# A minibinder for a DUF2087 domain-containing protein

The target is a DUF2087 domain-containing protein from a Bacillota bacterium, or possibly one domain of it: MMDLLRQELKDYMDSEDRLLVWPCGRRYRDLALEYIASKFETGRSYTLQEVNAIINRFHSFDQAAMLRSELFENGLLDCTSDGSEYWKVGP

The starting design is a 93-residue minibinder: GLDNEDFYSSLFRGATVEESVRVLKAEARNNGIPAPDIFAAAARAAVRIVRSDPEFRGSPALRARARRLRRRFRREYRRNLREYRRHPGRRRR

Computed backbone of the complex, before any changes:
């Protein structure tokens, strides 16, 4: 699964496994979000700072807040109403 | 498409010149856009974003980066346009 995501995103990635751009098309945006979500562990609670640190490890265009919002809106991450805890949406 | 500001803004923030060329070729391929057209659009976006985006207006380094990228995109545009011209039977009237 992860090898297929990485392979499909290959042209949008650098040599350090970072996403280089926010893609134009819906298909590649969905793949990019799945890739970043794959770096989170199920069953673990994260602070906002921890979420941003993971997102920043895997993209290079300094848009962690936008990417976090996209992960939430696409149902890949969830959080408490006050934003104090985040977690990966499980199967 | 060709005028997606979020795509170009993200590209201009972090990618090297060579990474940017690779990404633009991939985006053109994935969306059925002729190669000269994506490079022309990227060059226009560099001008637009330098003028309109507050972060770029406030950062000489980001502006200089956008200018370097624009210079390369114009060269790639001319190169890819020459390839188009080598196939006269493909041009539309």

The site spans target loops and neighboring helices. From binder helix 1, Phe7, Ser10, Leu11 and Arg13 cover a largely nonpolar patch made of target Val21, Trp22, Pro23, Cys24 and Phe61. Binder helix 2 runs past target Leu20, Asp11, Tyr12 and Tyr28, mixing packing with hydrogen bonds and a salt bridge from binder Arg29 to target Asp11.

All structures and binding effects here are model predictions, so experiments could show something different.

## Along the two binding helices

The first variant combines Gly14Ile and Glu27Trp, and the prediction is greatly reduced binding. In the starting design, binder Gly14 only grazes target Ser60, while binder Glu27 hydrogen-bonds to target Tyr12 and the backbone of Cys24. The variant has no reliable bound structure. An indole cannot accept hydrogen bonds as a carboxylate does, which may matter, but so may the added bulk at position 14.

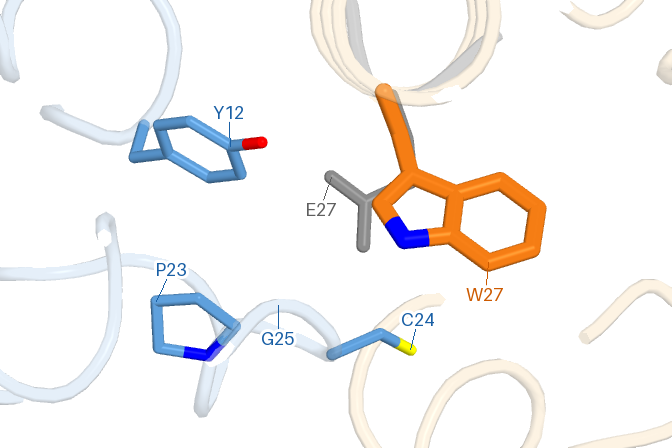
Glu27Trp, with the old side chain in gray, the new one in orange, and target Tyr12, Pro23 and Cys24 in blue. Dashes in these pictures mark polar contacts in a single prediction; the discussion ignores those that don't recur across predictions.

Against this target, Gly14Leu with Ala26Val makes for a much worse predicted binder than the start. Binder Ala26 originally rests on target Asp11, and the altered binder cannot be placed with confidence. Both replacements enlarge small residues close to the target, so crowding at either is plausible.

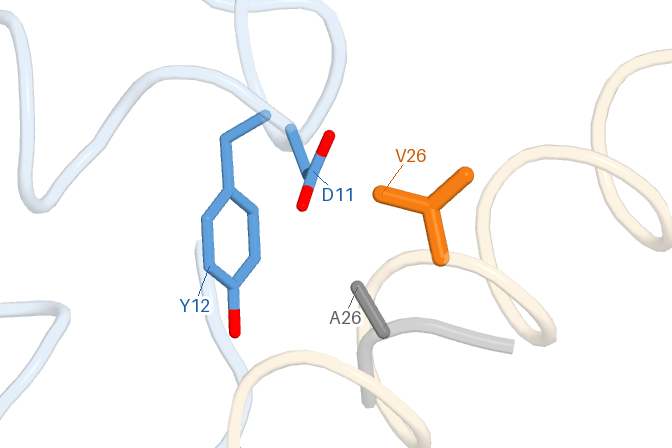
Ala26Val beside target Asp11 and Tyr12.

Compared with the start, still the best design so far, the Arg13Ile and Glu19Phe variant loses heavily on predicted affinity. Binder Arg13 lies against target Phe61, and binder Glu19 against target Leu20, near the like charge of Asp14. Removing that repulsion might seem helpful, yet no dependable pose emerges. Branched or rigid side chains may fit less well than the flexible originals.

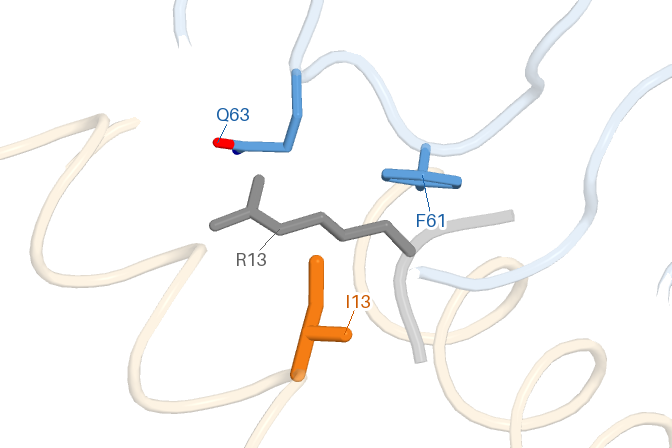
Arg13Ile, laid onto the earlier pose, with target Phe61 and Gln63.

If Ser10Thr and Arg13Tyr were made, binding would be expected to improve. Like serine, binder Thr10 hydrogen-bonds to the backbone of target Trp22 and sits among Val21, Trp22 and Phe61, where its extra methyl may fill space. Binder Tyr13 keeps the contact with target Phe61 and also reaches Asp62. Either could supply the gain, and both are carried forward in the best design so far.

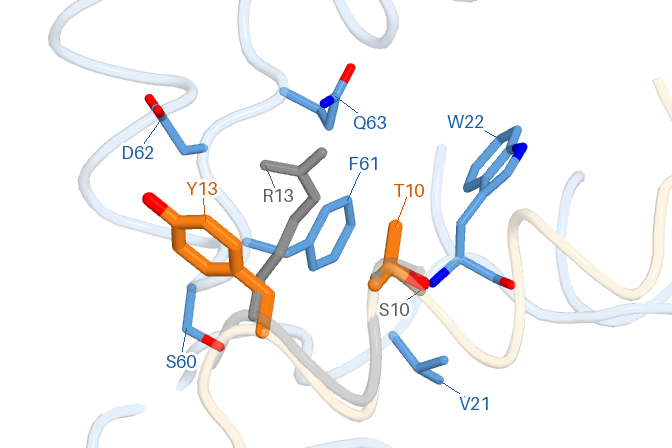
Ser10Thr and Arg13Tyr with target Val21, Trp22, Phe61 and Asp62.

Next under evaluation are Asp6Pro and Gly14Arg, and the result is modelled as a far looser binder than the best design so far. Binder Asp6 only brushes target Trp22 and Arg29, as binder Gly14 does target Ser60. Proline could disturb helix 1, or arginine could be too large, but there is no trustworthy pose to show which.

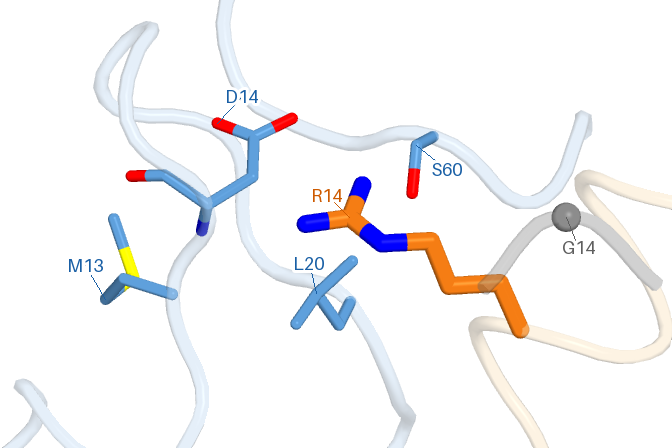
Gly14Arg, laid onto the earlier pose, with target Asp14, Leu20 and Ser60.

For Asn4Ser with Asp6Ser, the prediction is essentially unchanged binding. Before and after, binder position 4 skims target Cys24, and position 6 skims target Trp22 and Arg29. These peripheral side chains seem to contribute little, and neither replacement is kept.

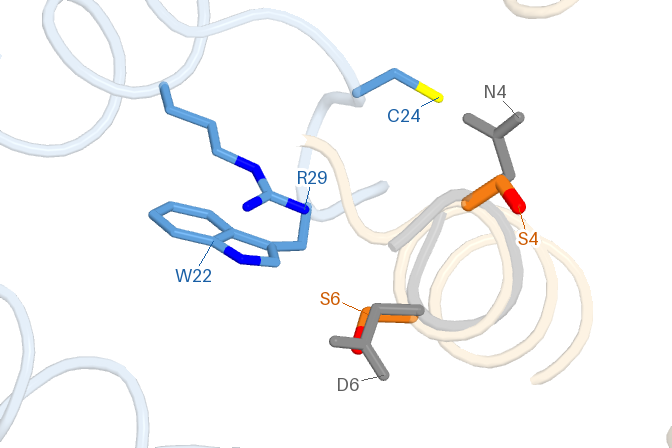
Asn4Ser and Asp6Ser near target Trp22, Cys24 and Arg29.

## Helix 2, from target Leu20 to Tyr12

Gly1Met with Glu19Met makes for a far worse predicted binder, with no well-defined pose. Binder Gly1 has no lasting contact with the target, so suspicion falls mainly on the loss of Glu19. Methionine could in principle pack against target Leu20 without repelling Asp14, so the contacts do not explain the result.

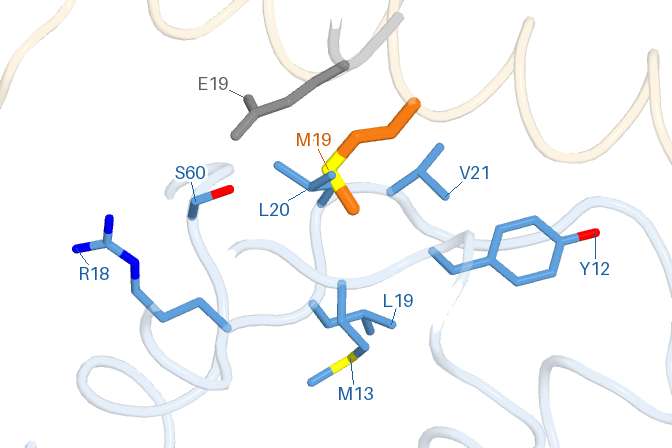
Glu19Met, laid onto the earlier pose, with target Arg18, Leu20 and Val21.

Against the best design so far, the Glu19Lys and Glu27Gly variant loses by a wide margin on computed affinity. Lysine could complement target Asp14, but no convincing complex forms. Glycine removes the binder side chain that bonds to target Tyr12 and touches Cys24, and it may also loosen helix 2. The two effects cannot be separated.

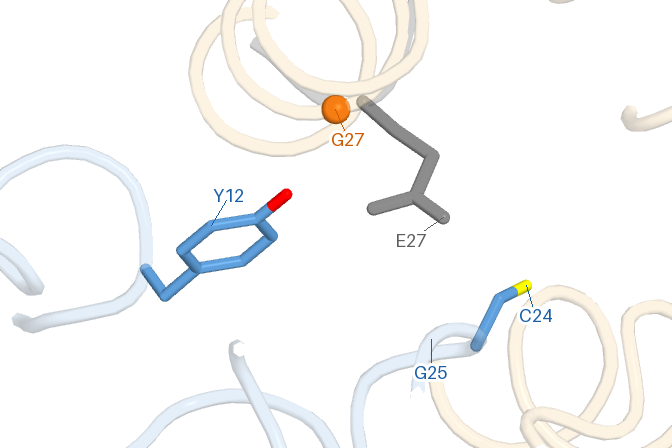
Glu27Gly, laid onto the earlier pose, with target Tyr12, Cys24 and Gly25.

With Glu27Asp and Asn30His in place, binding is predicted to improve. The shorter binder Asp27 keeps the hydrogen bond to target Tyr12 and leans on that residue instead of Cys24. Binder Asn30 bonds to target Tyr12 and Tyr28, whereas His30 bonds to target Asp11 and Tyr12 and packs against both and Glu8. An imidazole can both donate and accept hydrogen bonds, which may suit this mix of acid and phenol.

Elsewhere, binder Phe7 gains contact with target Tyr12 and binder Tyr13 gains a hydrogen bond to target Asp62, while binder Arg22 loses one to the backbone of target Lys10. The gain belongs to the pair, which joins Thr10 and Tyr13 in the best design so far.

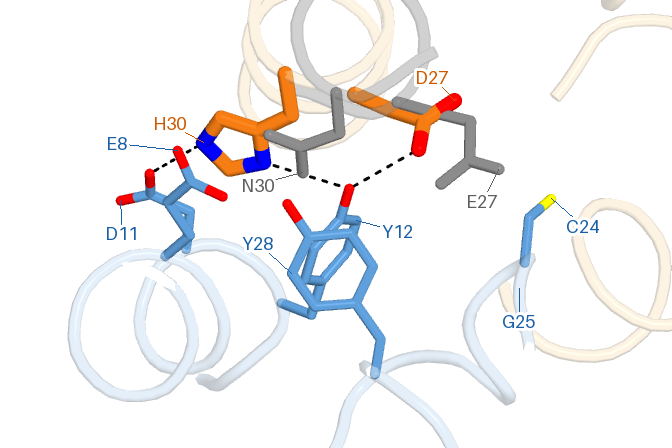
Glu27Asp and Asn30His with target Glu8, Asp11, Tyr12, Cys24 and Tyr28.

## The target loops around Trp22 and Phe61

The next pair is Thr10Asn and Glu19Gln, and the resulting binder is predicted to be far looser than the best design so far. Its placement on the target is uncertain. Although asparagine is polar, it may not reproduce the bond from binder Thr10 to the target Trp22 backbone. Glutamine keeps the shape of binder Glu19 but drops its charge, which could also matter.

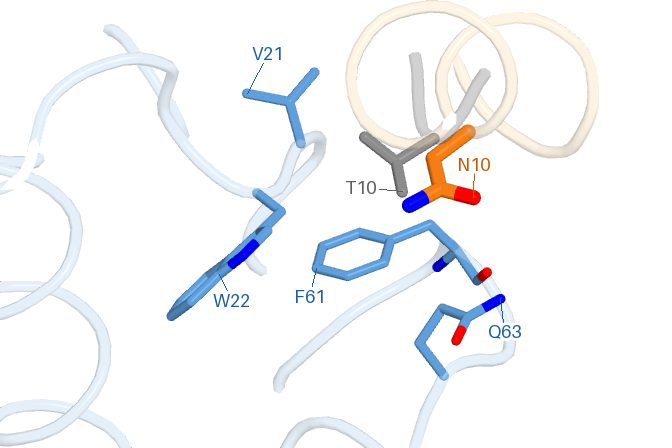
Thr10Asn among target Val21, Trp22, Phe61 and Gln63.

For Thr10Met with Arg22Phe, the predicted effect is a sharp drop in binding, and no credible pose is found. Methionine lacks the hydroxyl of binder Thr10, and phenylalanine cannot replace the bonds from binder Arg22 to the backbone of target Asp11 and Met13. Both helices thus probably lose a hold on the target's main chain.

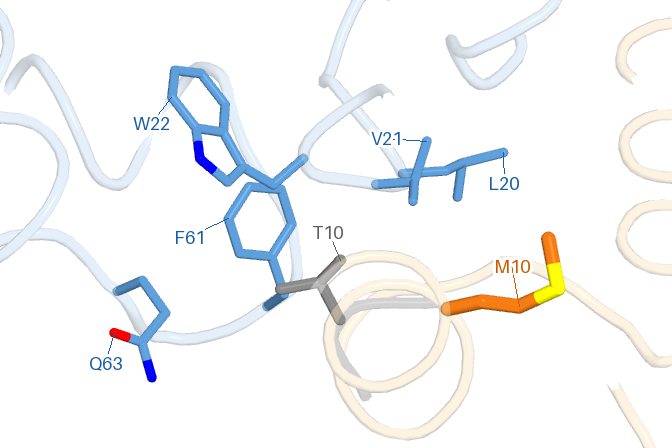
Thr10Met, laid onto the earlier pose, with target Val21, Trp22 and Phe61.

Tyr13Phe with Arg22Tyr makes for a worse binder in the prediction. Binder Phe13 still lies against target Phe61 and Asp62, but has no hydroxyl to bond to the latter. Binder Tyr22 touches and hydrogen-bonds to target Asp11, giving up arginine's backbone bonds. Binder His30 also trades packing against target Glu8 and Asp11 for a bond and contact with Tyr28, and binder Phe7 parts from target Tyr12. Lost hydrogen bonds at either replaced position could account for the decline.

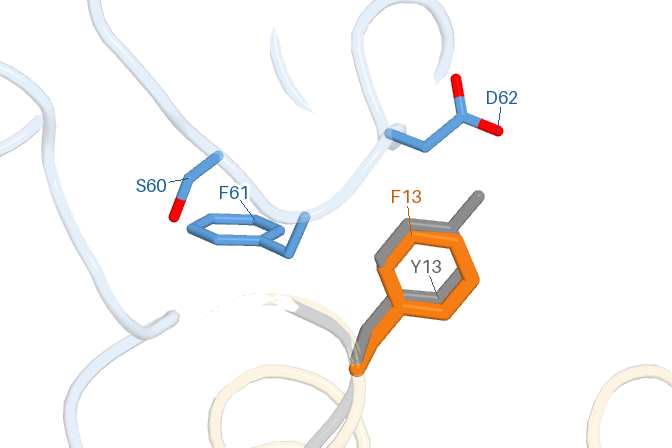
Tyr13Phe beside target Ser60, Phe61 and Asp62.

Set against the best design so far, the Phe7Tyr and Ala26Tyr variant falls far behind on predicted affinity. Binder Phe7 nestles among target Tyr12, Val21, Pro23 and Cys24, where a hydroxyl may be hard to accommodate. A ring in place of binder Ala26 could also crowd target Asp11. Without a reliable pose, both ideas remain tentative.

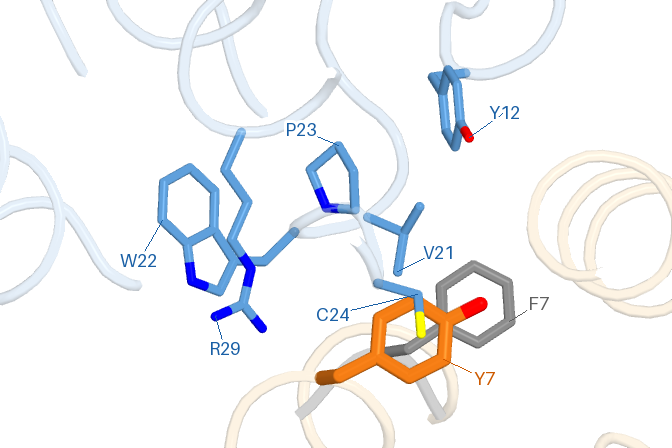
Phe7Tyr among target Tyr12, Val21, Pro23 and Cys24.

If Thr10Ile and Leu11Ala were made, binding would be expected to suffer badly. Isoleucine keeps threonine's branching but has no hydroxyl for the target Trp22 backbone, and alanine removes most of the binder side chain that meets target Val21 from position 11. Either loss might explain why no clear binding mode appears.

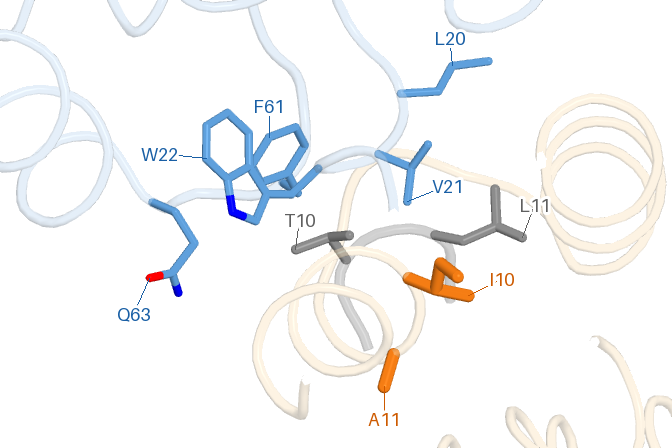
Thr10Ile and Leu11Ala with target Leu20, Val21, Trp22 and Phe61.

## The Asp11 and Phe61 sides of the site

Thr10Ile is next paired with His30Asn, giving a binder modelled as much looser than the best design so far. The pose shifts. Binder Ile10 retains only target Val21, losing Phe61, Trp22 and the backbone bond. Binder Asn30 bonds to target Tyr12 and touches Tyr28, but lacks histidine's contacts with Glu8 and Asp11.

Binder Ser9 takes over the bond to target Trp22 and binder Asp6 forms a salt bridge with target Arg29, while binder Phe7 loses most of its packing. Because Asn30 is tolerated in earlier designs, albeit alongside Glu27, Ile10 is the likelier cause of the shift.

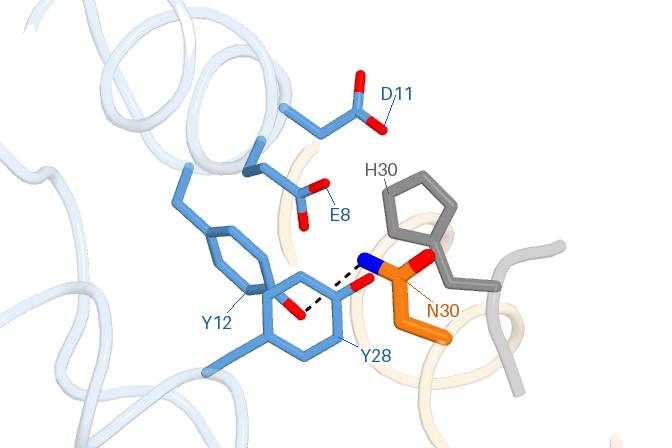
His30Asn with target Glu8, Asp11, Tyr12 and Tyr28.

For Tyr13Arg with Tyr84Asp, predicted binding stays about the same. Binder Arg13 gives up target Asp62 but packs against Phe61 and Gln63 and bonds to the Phe61 backbone, while the backbone of binder Gly14 gains a bond to target Ser60. Binder position 84, in helix 5, makes no steady contact in either form. The new contacts appear to offset those lost, and the variant is not carried forward.

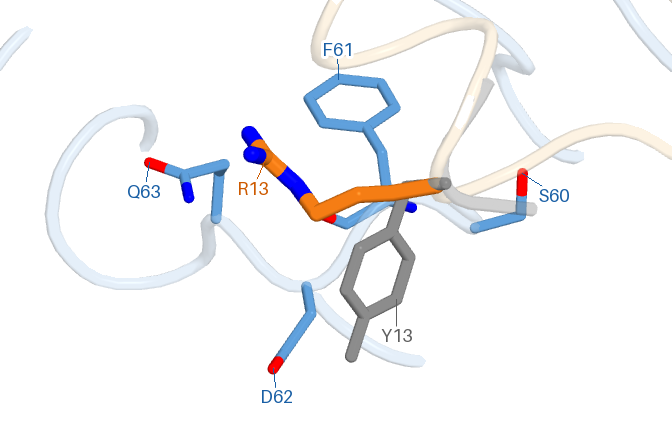
Tyr13Arg beside target Ser60, Phe61, Asp62 and Gln63.

Ala15Glu with His30Phe makes for a much poorer predicted binder, whose position on the target is unresolved. Phenylalanine keeps a ring at binder position 30 but cannot hydrogen-bond to target Asp11 or Tyr12. Binder Ala15 only grazes target Leu20, though a larger, charged residue there may carry its own cost.

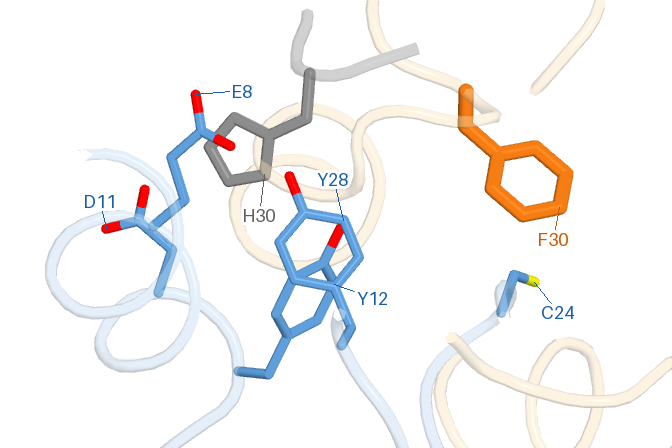
His30Phe, laid onto the earlier pose, with target Glu8, Asp11, Tyr12 and Tyr28.

Against the best design so far, the Thr10Phe and Glu19Trp variant loses heavily on computed affinity. No dependable complex is obtained. Phenylalanine lacks the hydroxyl and may overfill the space by target Val21, Trp22 and Phe61, while tryptophan replaces the binder's acid with a bulky ring near target Leu20.

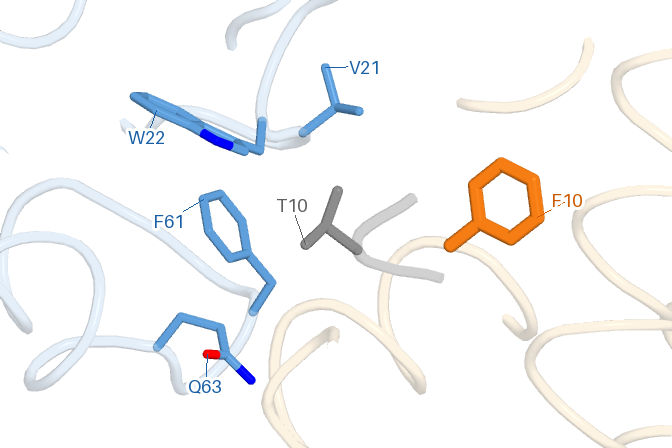
Thr10Phe, laid onto the earlier pose, with target Val21, Trp22 and Phe61.

## The interface as a whole

The best design overall carries Ser10Thr, Arg13Tyr, Glu27Asp and Asn30His. It is predicted to bind far better than the start, and its interface is modelled with confidence.

Its sequence is: GLDNEDFYSTLFYGATVEESVRVLKADARHNGIPAPDIFAAAARAAVRIVRSDPEFRGSPALRARARRLRRRFRREYRRNLREYRRHPGRRRR

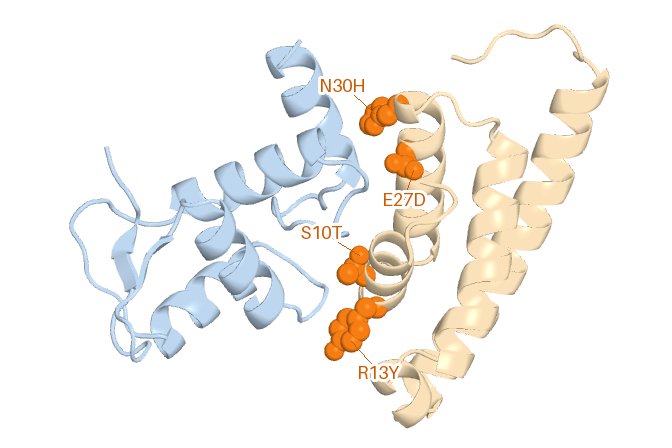
The final complex, with the target in pale blue, the binder in pale orange, and the side chains that differ from the start as orange spheres.

On binder helix 1, the predictions favor a small hydroxyl-bearing residue at position 10, threonine in the best design, that bonds to the target Trp22 backbone. Nonpolar binder Phe7 and Leu11 cover target Val21 beside it. Position 13 appears to accept tyrosine or arginine, each of which packs against target Phe61 and can add a hydrogen bond.

On helix 2, they favor Asp27 together with His30, both bonding to target Tyr12, while binder Arg22, Ala26, Arg29 and His30 engage target Asp11. They also favor keeping binder Glu19 despite the nearby target Asp14, since every variant that replaces it fares far worse.

The predictions disfavor larger residues at binder positions 10, 14 and 26, and side chains that give up the hydrogen bonds at 22, 27 and 30. All replacements come in pairs, so these single-position preferences are inferences.